# Nanobody substitutions against a Ferric uptake regulator family protein

Target, Ferric uptake regulator family protein from *Priestia koreensis* (possibly one domain of it): MLKTKYLTYLKEKGCNCTPQRTMILSYLNDYGDTFISLRTMMKNIKKQNPHITYRTVQRNIYLFVEIGLLTTMIINGQEGFRLNL

Starting nanobody, the first reference, numbered sequentially from 1: QVQLQESGGGLVQAGGSLRLSCAGSGRTSRFFEEAWFRQAPGKEREFVSSILVYTGTTVYRDSVKGRFTIARDNAANAVYLQMNSLKPEDTAVYYCAAEDIITDKIYWGQGTQVTVSS

This is the structural model for those sequences.
């Protein structure tokens, strides 16, 4: 279940709370403090959203980093992402 | 506001080279993707090349692969298109474009003419 604070933060940064953004944030929220790769995120998202594109997810992930919703770290040469709490 | 300005166009003989530059001015914008398009007289504007700002990933139209190279200078916040082995069919007005990561707005430059003579 996605916390209201993340949706409020999107609106404060001038970003629409689209169904795609809400869905991506919900998956990230389920991982808690774990950094996950874009590749792993795509595998899970496509299970229930088979028409979503890699570009759509990638664009929104970097948007979330840019506005401060996500932090990123390189782990074993692979970029990972996690919600800022 | 963002303003894009192309430079480096001109007249060149077939087989020659040109380097196009695109620089932004005005308020700083955060781009997700930057691209070059071109339009020949009487034709639709067509994609030439793009680069993703966050990853450096590049894409090229098939007809320019191996001849054109897109590159970004992050410090200068500028994008370049190196055009080698130019052909008369490359003659067009070349436009740079950039997509704002926050707003999805696409900014376009005013274009620079490239003319390749036989």

Every structure on this page, and every gain, loss or neutral result, is a computational estimate and not a laboratory measurement.

## I101L and D104P

With I to L at position 101 and D to P at position 104, both in CDR3, the binder is predicted to bind the target about as tightly as the reference. I101 packs on the target's R59, Y62 and L63, and its backbone hydrogen-bonds to R59. L101 keeps that bond and the contacts with Y62 and L63, but trades R59 packing for E66. D104 forms a salt bridge with R59, while P104 only packs against it. Leucine is as greasy as isoleucine, which probably helps position 101 tolerate the swap. The pair could still hide two opposing effects. Neither substitution is carried forward.

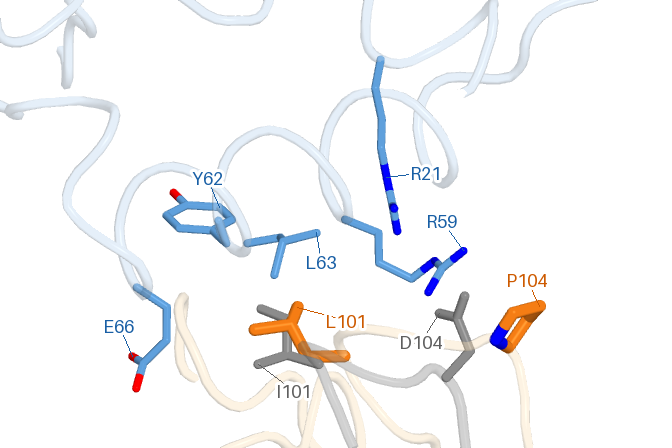
Close-up of I101L and D104P near the target's R59, Y62, L63 and E66, with the old side chains in gray, the new ones in orange and the target's residues in blue. Only one of the repeated predictions is pictured each time, with dashes for its possible hydrogen bonds; some don't hold up in repeat predictions, and the text doesn't count them.

## E99F

In the E99F mutant, the predicted interaction with the target is greatly weakened. In the reference, E99 in CDR3 forms salt bridges with two arginines on the target's helices, R55 and R59. The mutant's modelled pose is too uncertain to show what F99 touches instead. The likely problem is charge: phenylalanine has none to offer the two arginines. The reference keeps E99.

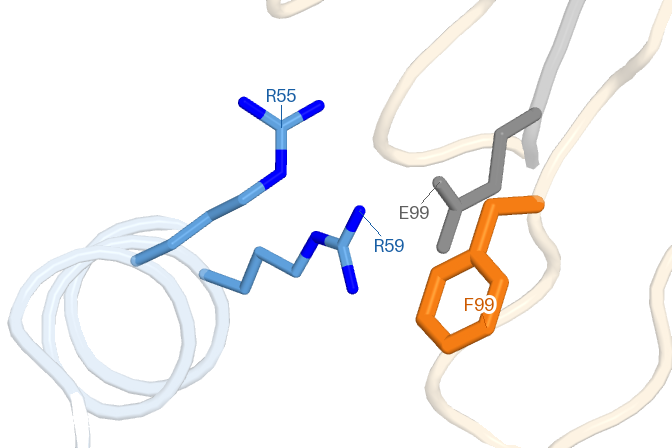
Close-up of E99F, with the target's R55 and R59.

## Y54T

Y to T at position 54 makes predicted binding much weaker. Y54, in CDR2, packs its ring on the target's Y62 and hydrogen-bonds to E66. No reliable placement is predicted for T54, so its contacts can't be compared directly. Threonine is polar but small and has no ring, so it probably can't cover Y62 as tyrosine does. The reference stays unchanged.

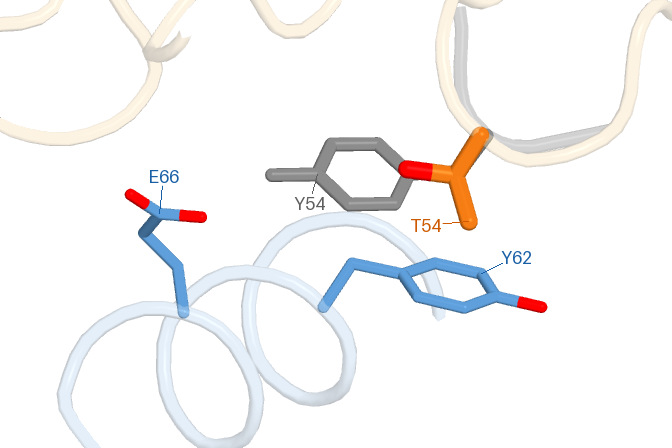
Close-up of Y54T, with the target's Y62 and E66.

## Y54H and I102N

The mutant with Y to H at position 54 and I to N at position 102 is annotated as strongly affinity-enhancing, by prediction. H54 still packs on the target's Y62 and hydrogen-bonds to E66, and now packs on E66 too. The larger change is in CDR3. I102 packs on L63 and I67; N102 keeps L63, gives up I67 and adds packing on C15. Its side chain hydrogen-bonds to the backbone of G14 and to R21, and its own backbone also bonds to R21.

Nearby, D104 adds packing on R59 to its salt bridge, while R30 loses its packing on E66 and D100 its backbone hydrogen bond to R59. Asparagine's polar side chain plausibly suits this polar corner better than isoleucine's, but the two substitutions arrive together and the gain can't be divided between them. Both are carried forward, so the reference now has H54 and N102.

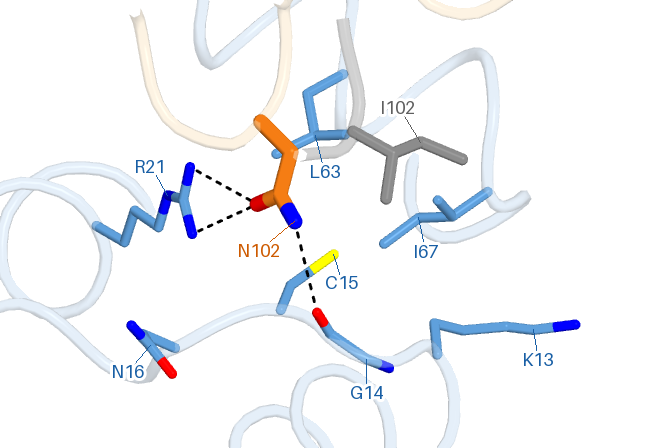
Close-up of I102N, with the target's G14, C15, R21, L63 and I67 among the residues drawn.

## E99W

Once E99W is in the sequence, affinity is predicted to be much lower. The new reference still has E99 paired with the target's R55 and R59 through salt bridges. W99 has no trustworthy modelled position, so any contacts it makes remain unknown. Tryptophan is larger than phenylalanine but equally uncharged, and the loss of the acid is again the simplest explanation. E99 stays in the reference.

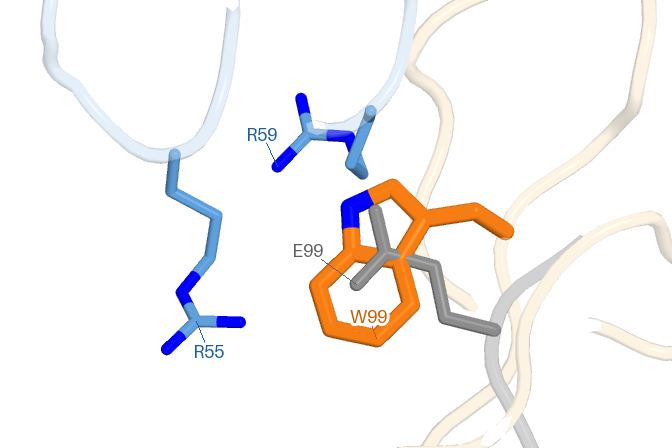
Close-up of E99W, with the target's R55 and R59.

## L52Y

Incorporating L to Y at position 52 is expected to reduce affinity sharply. L52 sits in CDR2 at the edge of the contact area, where it lightly touches the target's R55 and Q58. The model doesn't settle on a dependable arrangement for Y52. Tyrosine is bulkier than leucine and may crowd this spot, though the contacts alone don't establish that. The reference keeps L52.

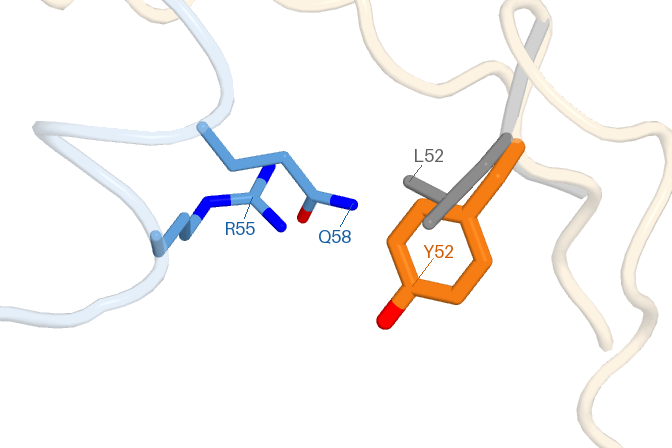
Close-up of L52Y, with the variant laid onto the earlier design's pose beside the target's R55 and Q58.

## E34V

With E to V at position 34, the binder is predicted to bind the target more tightly. This CDR1 residue has no lasting contact with the target, either as glutamate or as valine. The one recorded difference is at its neighbour S29, which gains a hydrogen bond to the target's E66. Any benefit from V34 would therefore have to be indirect, and the contacts don't show how it arises. E34V joins the reference alongside H54 and N102.

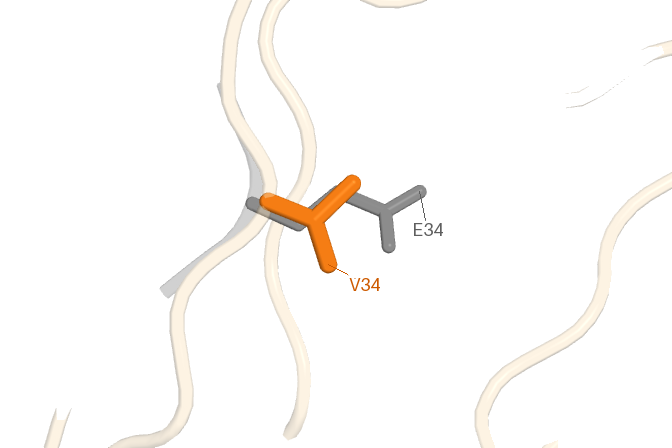
Close-up of E34V, where no target residue is close enough to be drawn.

## I101K and N102L

In the mutant with I to K at position 101 and N to L at position 102, the predicted interaction with the target is greatly weakened. I101 packs on the target's R59, Y62 and L63, with a backbone hydrogen bond to R59. N102 packs on C15 and L63 and hydrogen-bonds to R21 and the backbone of G14. Neither replacement can be placed with confidence. Lysine brings a positive charge close to R59, and leucine can't replace asparagine's side-chain hydrogen bonds. Either could do the damage, and the pair doesn't separate them. Both are dropped.

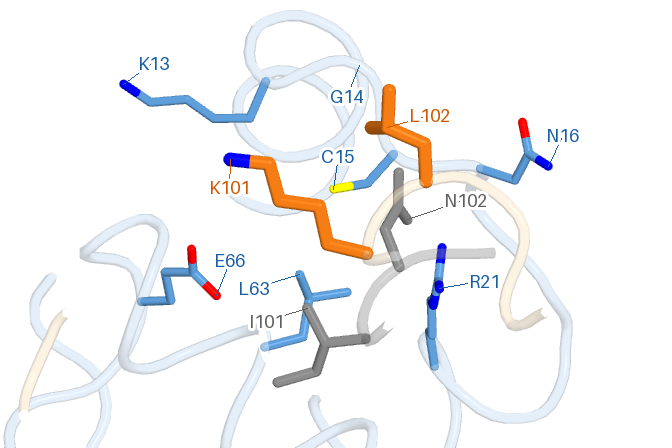
Close-up of I101K and N102L, with the target's G14, C15, R21, L63 and E66 among the residues drawn.

## N102P

N to P at position 102 makes predicted binding much weaker, this time with nothing else altered. N102 bonds to the target's R21 through both side chain and backbone, reaches the backbone of G14, and packs on C15 and L63. The mutant's pose is too doubtful to say which of these survive. Proline has no polar side chain, so it probably can't recover the side-chain bonds. N102 remains in the reference.

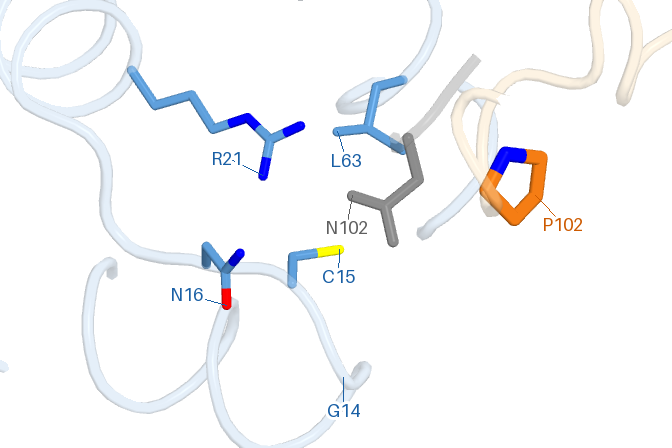
Close-up of N102P, with the target's G14, C15, N16, R21 and L63.

## D104S

The D104S mutant is annotated as affinity-enhancing, again by prediction. D104 both packs on the target's R59 and forms a salt bridge with it, whereas S104 only grazes the same arginine. The design thus improves in the model while losing a visible contact, and the contacts don't explain why. At most, they suggest that the charge at position 104 is dispensable, perhaps because E99 already pairs with R59. D104S is carried forward, and the reference now has V34, H54, N102 and S104.

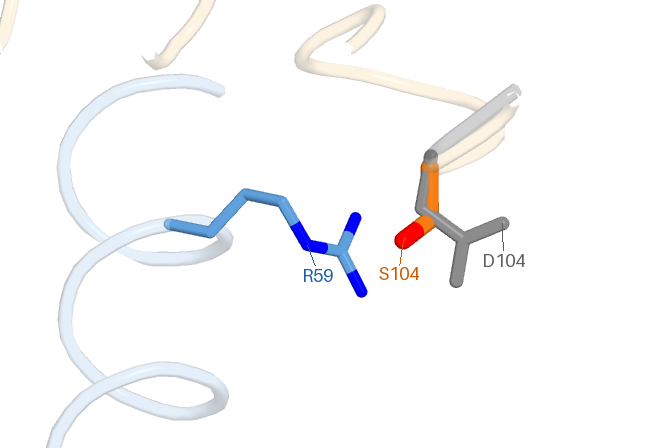
Close-up of D104S, with the target's R59.

## F32H and D100S

Once F to H at position 32 and D to S at position 100 are in the sequence, affinity is predicted to be much lower. F32, in CDR1, packs on the target's R55, Q58 and R59, while D100, in CDR3, has only a light touch on R59. The new contacts can't be read, because the model isn't sure of the pose. Histidine is smaller and more polar than phenylalanine, so it may cover the helix less well, but D100S could also contribute. The reference keeps F32 and D100.

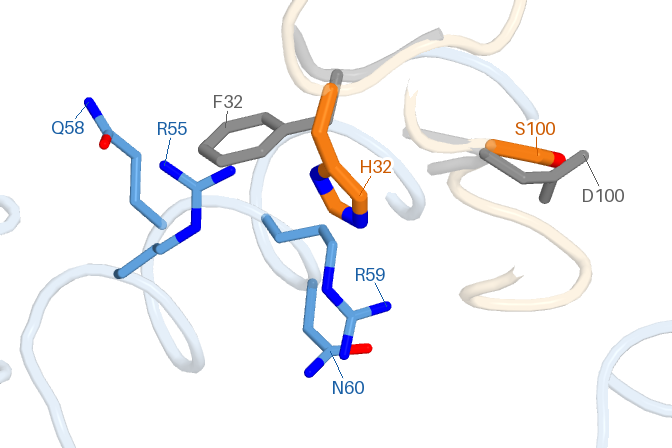
Close-up of F32H and D100S, with the variant laid onto the earlier design's pose near the target's R55, Q58, R59 and N60.

## N102I and S104D

Incorporating N to I at position 102 and S to D at position 104 is expected to reduce affinity sharply. I102 packs on the target's L63 and I67 but loses C15 and every hydrogen bond to R21 and G14. D104 forms a salt bridge with R59, and D100 regains a backbone hydrogen bond to the same residue. These added contacts at R59 evidently don't offset the damage in the model. Isoleucine can't make asparagine's side-chain hydrogen bonds, which is a plausible cause, though the pair leaves the shares open. Neither substitution is kept.

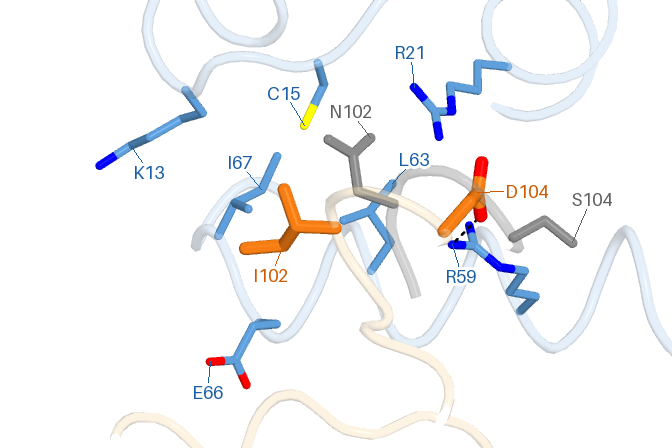
Close-up of N102I and S104D, with the target's C15, R21, R59, L63 and I67 among the residues drawn.

## N102G

With N to G at position 102, the binder is predicted to bind the target much less tightly. G102 keeps the backbone hydrogen bond to the target's R21 but loses everything the side chain supplied: the bonds to R21 and the backbone of G14, and the packing on C15 and L63. As the only substitution here, it isolates the side chain well. The backbone bond alone appears insufficient. N102 stays.

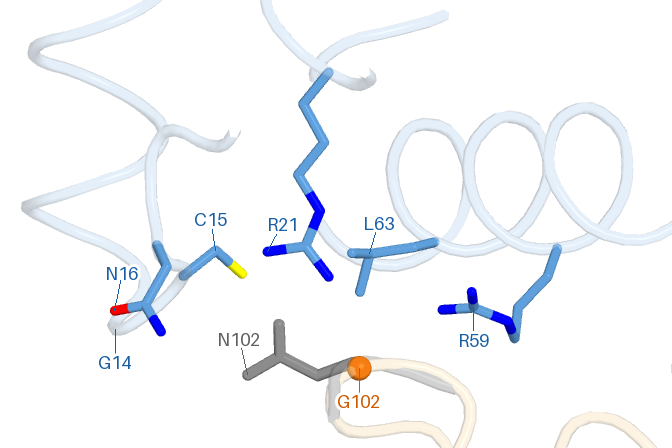
Close-up of N102G, with the target's G14, C15, R21, R59 and L63 among the residues drawn.

## S104A

In the S104A mutant, the predicted interaction with the target is essentially preserved. Serine and alanine both make only slight contact with the target's R59. They are similar in size and differ by a hydroxyl group, which therefore seems to matter little here. With no clear advantage to the change, the reference keeps S104.

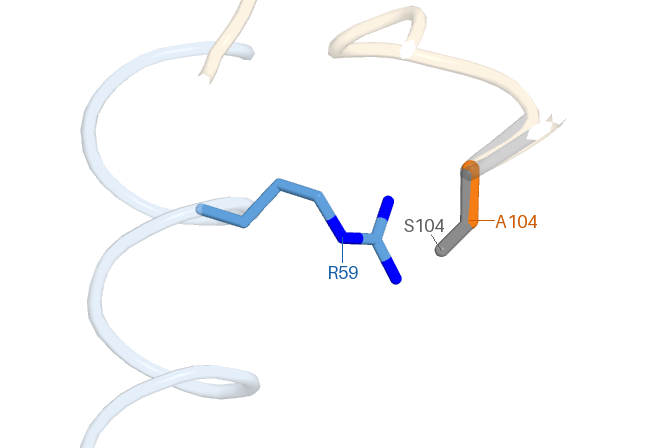
Close-up of S104A, with the target's R59.

## L52P and I101M

L to P at position 52 together with I to M at position 101 makes predicted binding much weaker. P52 loses the light touch on the target's R55 and Q58. M101 keeps its backbone hydrogen bond to R59 and its packing on Y62 and L63, but no longer packs on R59.

Elsewhere, the side chain of R30 gains a hydrogen bond to the backbone of K13, H54 packs on Q58, and T55 lets go of Y62. With most of position 101's contacts intact, the size of the drop isn't well explained. Proline's rigidity may disturb CDR2, but the pair can't confirm it. Both substitutions are dropped.

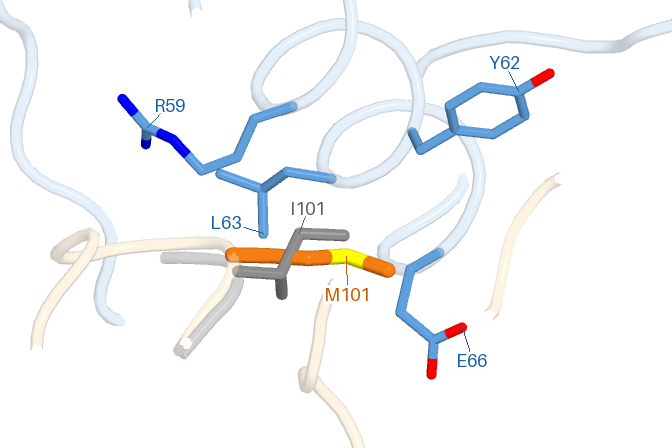
Close-up of I101M, with the target's R59, Y62, L63 and E66.

## S29Q and F32W

The mutant with S to Q at position 29 and F to W at position 32 is annotated as strongly affinity-lowering, by prediction. Q29 loses the hydrogen bond that S29 makes to the target's E66. W32 still packs on Q58 and R59 and adds Y62, but gives up R55.

R30 gains a salt bridge with E66, while N102 loses its packing on L63. Tryptophan is aromatic too, so its extra bulk may be what fits poorly, but S29Q is an equally open suspect. The reference keeps S29 and F32.

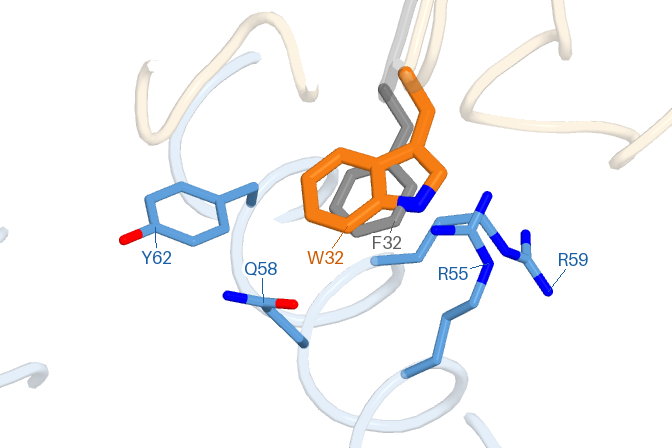
Close-up of F32W, with the target's R55, Q58, R59 and Y62.

## F32N and S104E

Once F to N at position 32 and S to E at position 104 are in the sequence, affinity is predicted to be much lower. F32 packs on the target's R55, Q58 and R59, and S104 barely meets R59. The model gives no firm position for either new residue. Asparagine has no aromatic ring to lay against the helix, which may account for much of the loss, although the effect of E104 isn't isolated. The reference is unchanged.

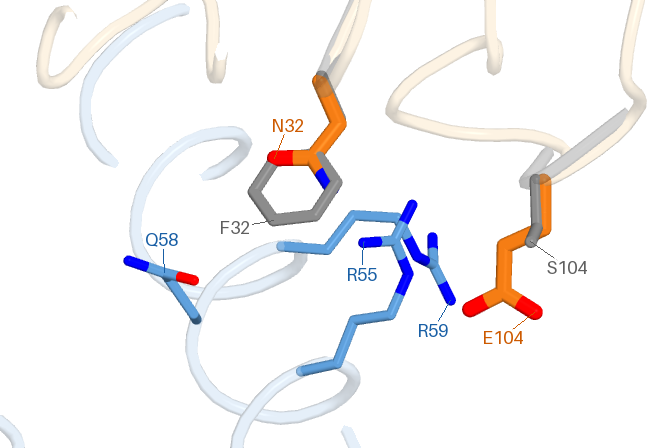
Close-up of F32N and S104E, with the variant laid onto the earlier design's pose near the target's R55, Q58 and R59.

## N102I

Incorporating N to I at position 102 on its own is expected to reduce affinity sharply. I102 packs only on the target's E66, and all of N102's contacts with G14, C15, R21 and L63 are gone. T55 gains a hydrogen bond to Q58, which doesn't make up for them in the model. A greasy side chain beside a charged glutamate is a poor exchange for asparagine's hydrogen bonds. The reference keeps N102.

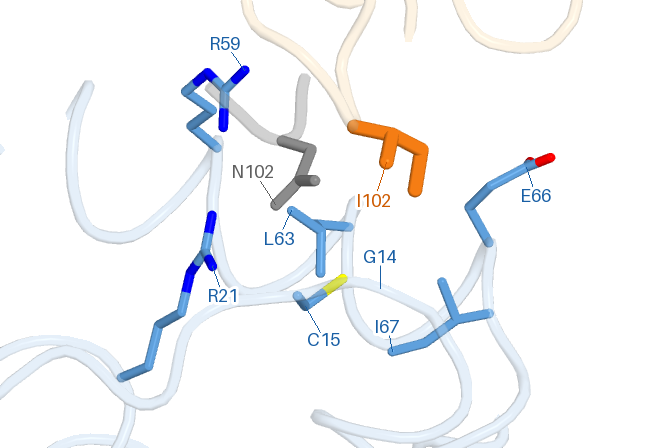
Close-up of N102I, with the target's G14, C15, R21, L63 and E66 among the residues drawn.

## Final design

The best design overall is the reference carrying E34V, Y54H, I102N and D104S. It is predicted to bind far better than the starting nanobody, and its modelled interface is confident.

Final nanobody: QVQLQESGGGLVQAGGSLRLSCAGSGRTSRFFEVAWFRQAPGKEREFVSSILVHTGTTVYRDSVKGRFTIARDNAANAVYLQMNSLKPEDTAVYYCAAEDINTSKIYWGQGTQVTVSS

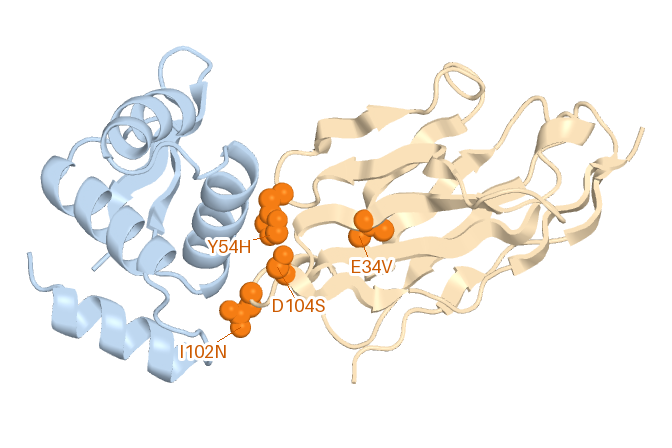
The whole final complex, with the target in pale blue, the binder in pale orange and the side chains that differ from the start as orange spheres.

## What this target wants from a binder

The predictions favor a binder that answers the positive charge of the target's R55 and R59, covers the greasy and aromatic surface around Y62 and L63, and reaches the loop at G14 and C15 with a polar side chain.

Position 99 calls for an acid. Glutamate pairs with both arginines, and the uncharged aromatics F and W each fail alone. Aspartate is untested. E33 also forms a salt bridge with R55, but it was never varied.

Position 102 favors asparagine. P, G and I are each predicted to be much worse on their own, and the glycine mutant shows that a backbone bond to R21 isn't enough. The side chain needs to hydrogen-bond as well as pack.

Position 32 seems to want phenylalanine. H, N and W all accompany large predicted losses, but always beside a second substitution. Position 101 appears to suit a greasy residue: leucine is tolerated in a neutral pair, while methionine and lysine appear only in failing pairs.

In CDR2, position 54 favors a ring that can also hydrogen-bond to E66. Threonine fails alone, and histidine works, although it arrived with N102 and its own share is unknown. Leucine at position 52 is best left alone, since tyrosine fails there and proline sits in a failing pair.

Position 104 needs no charge: serine is predicted to beat aspartate, and alanine matches serine. Valine is favored over glutamate at position 34, for reasons the contacts don't reveal.

The main things to avoid are losing the acid at 99, putting greasy or side-chain-free residues at 102, and assuming that an extra contact with R59 must improve the design.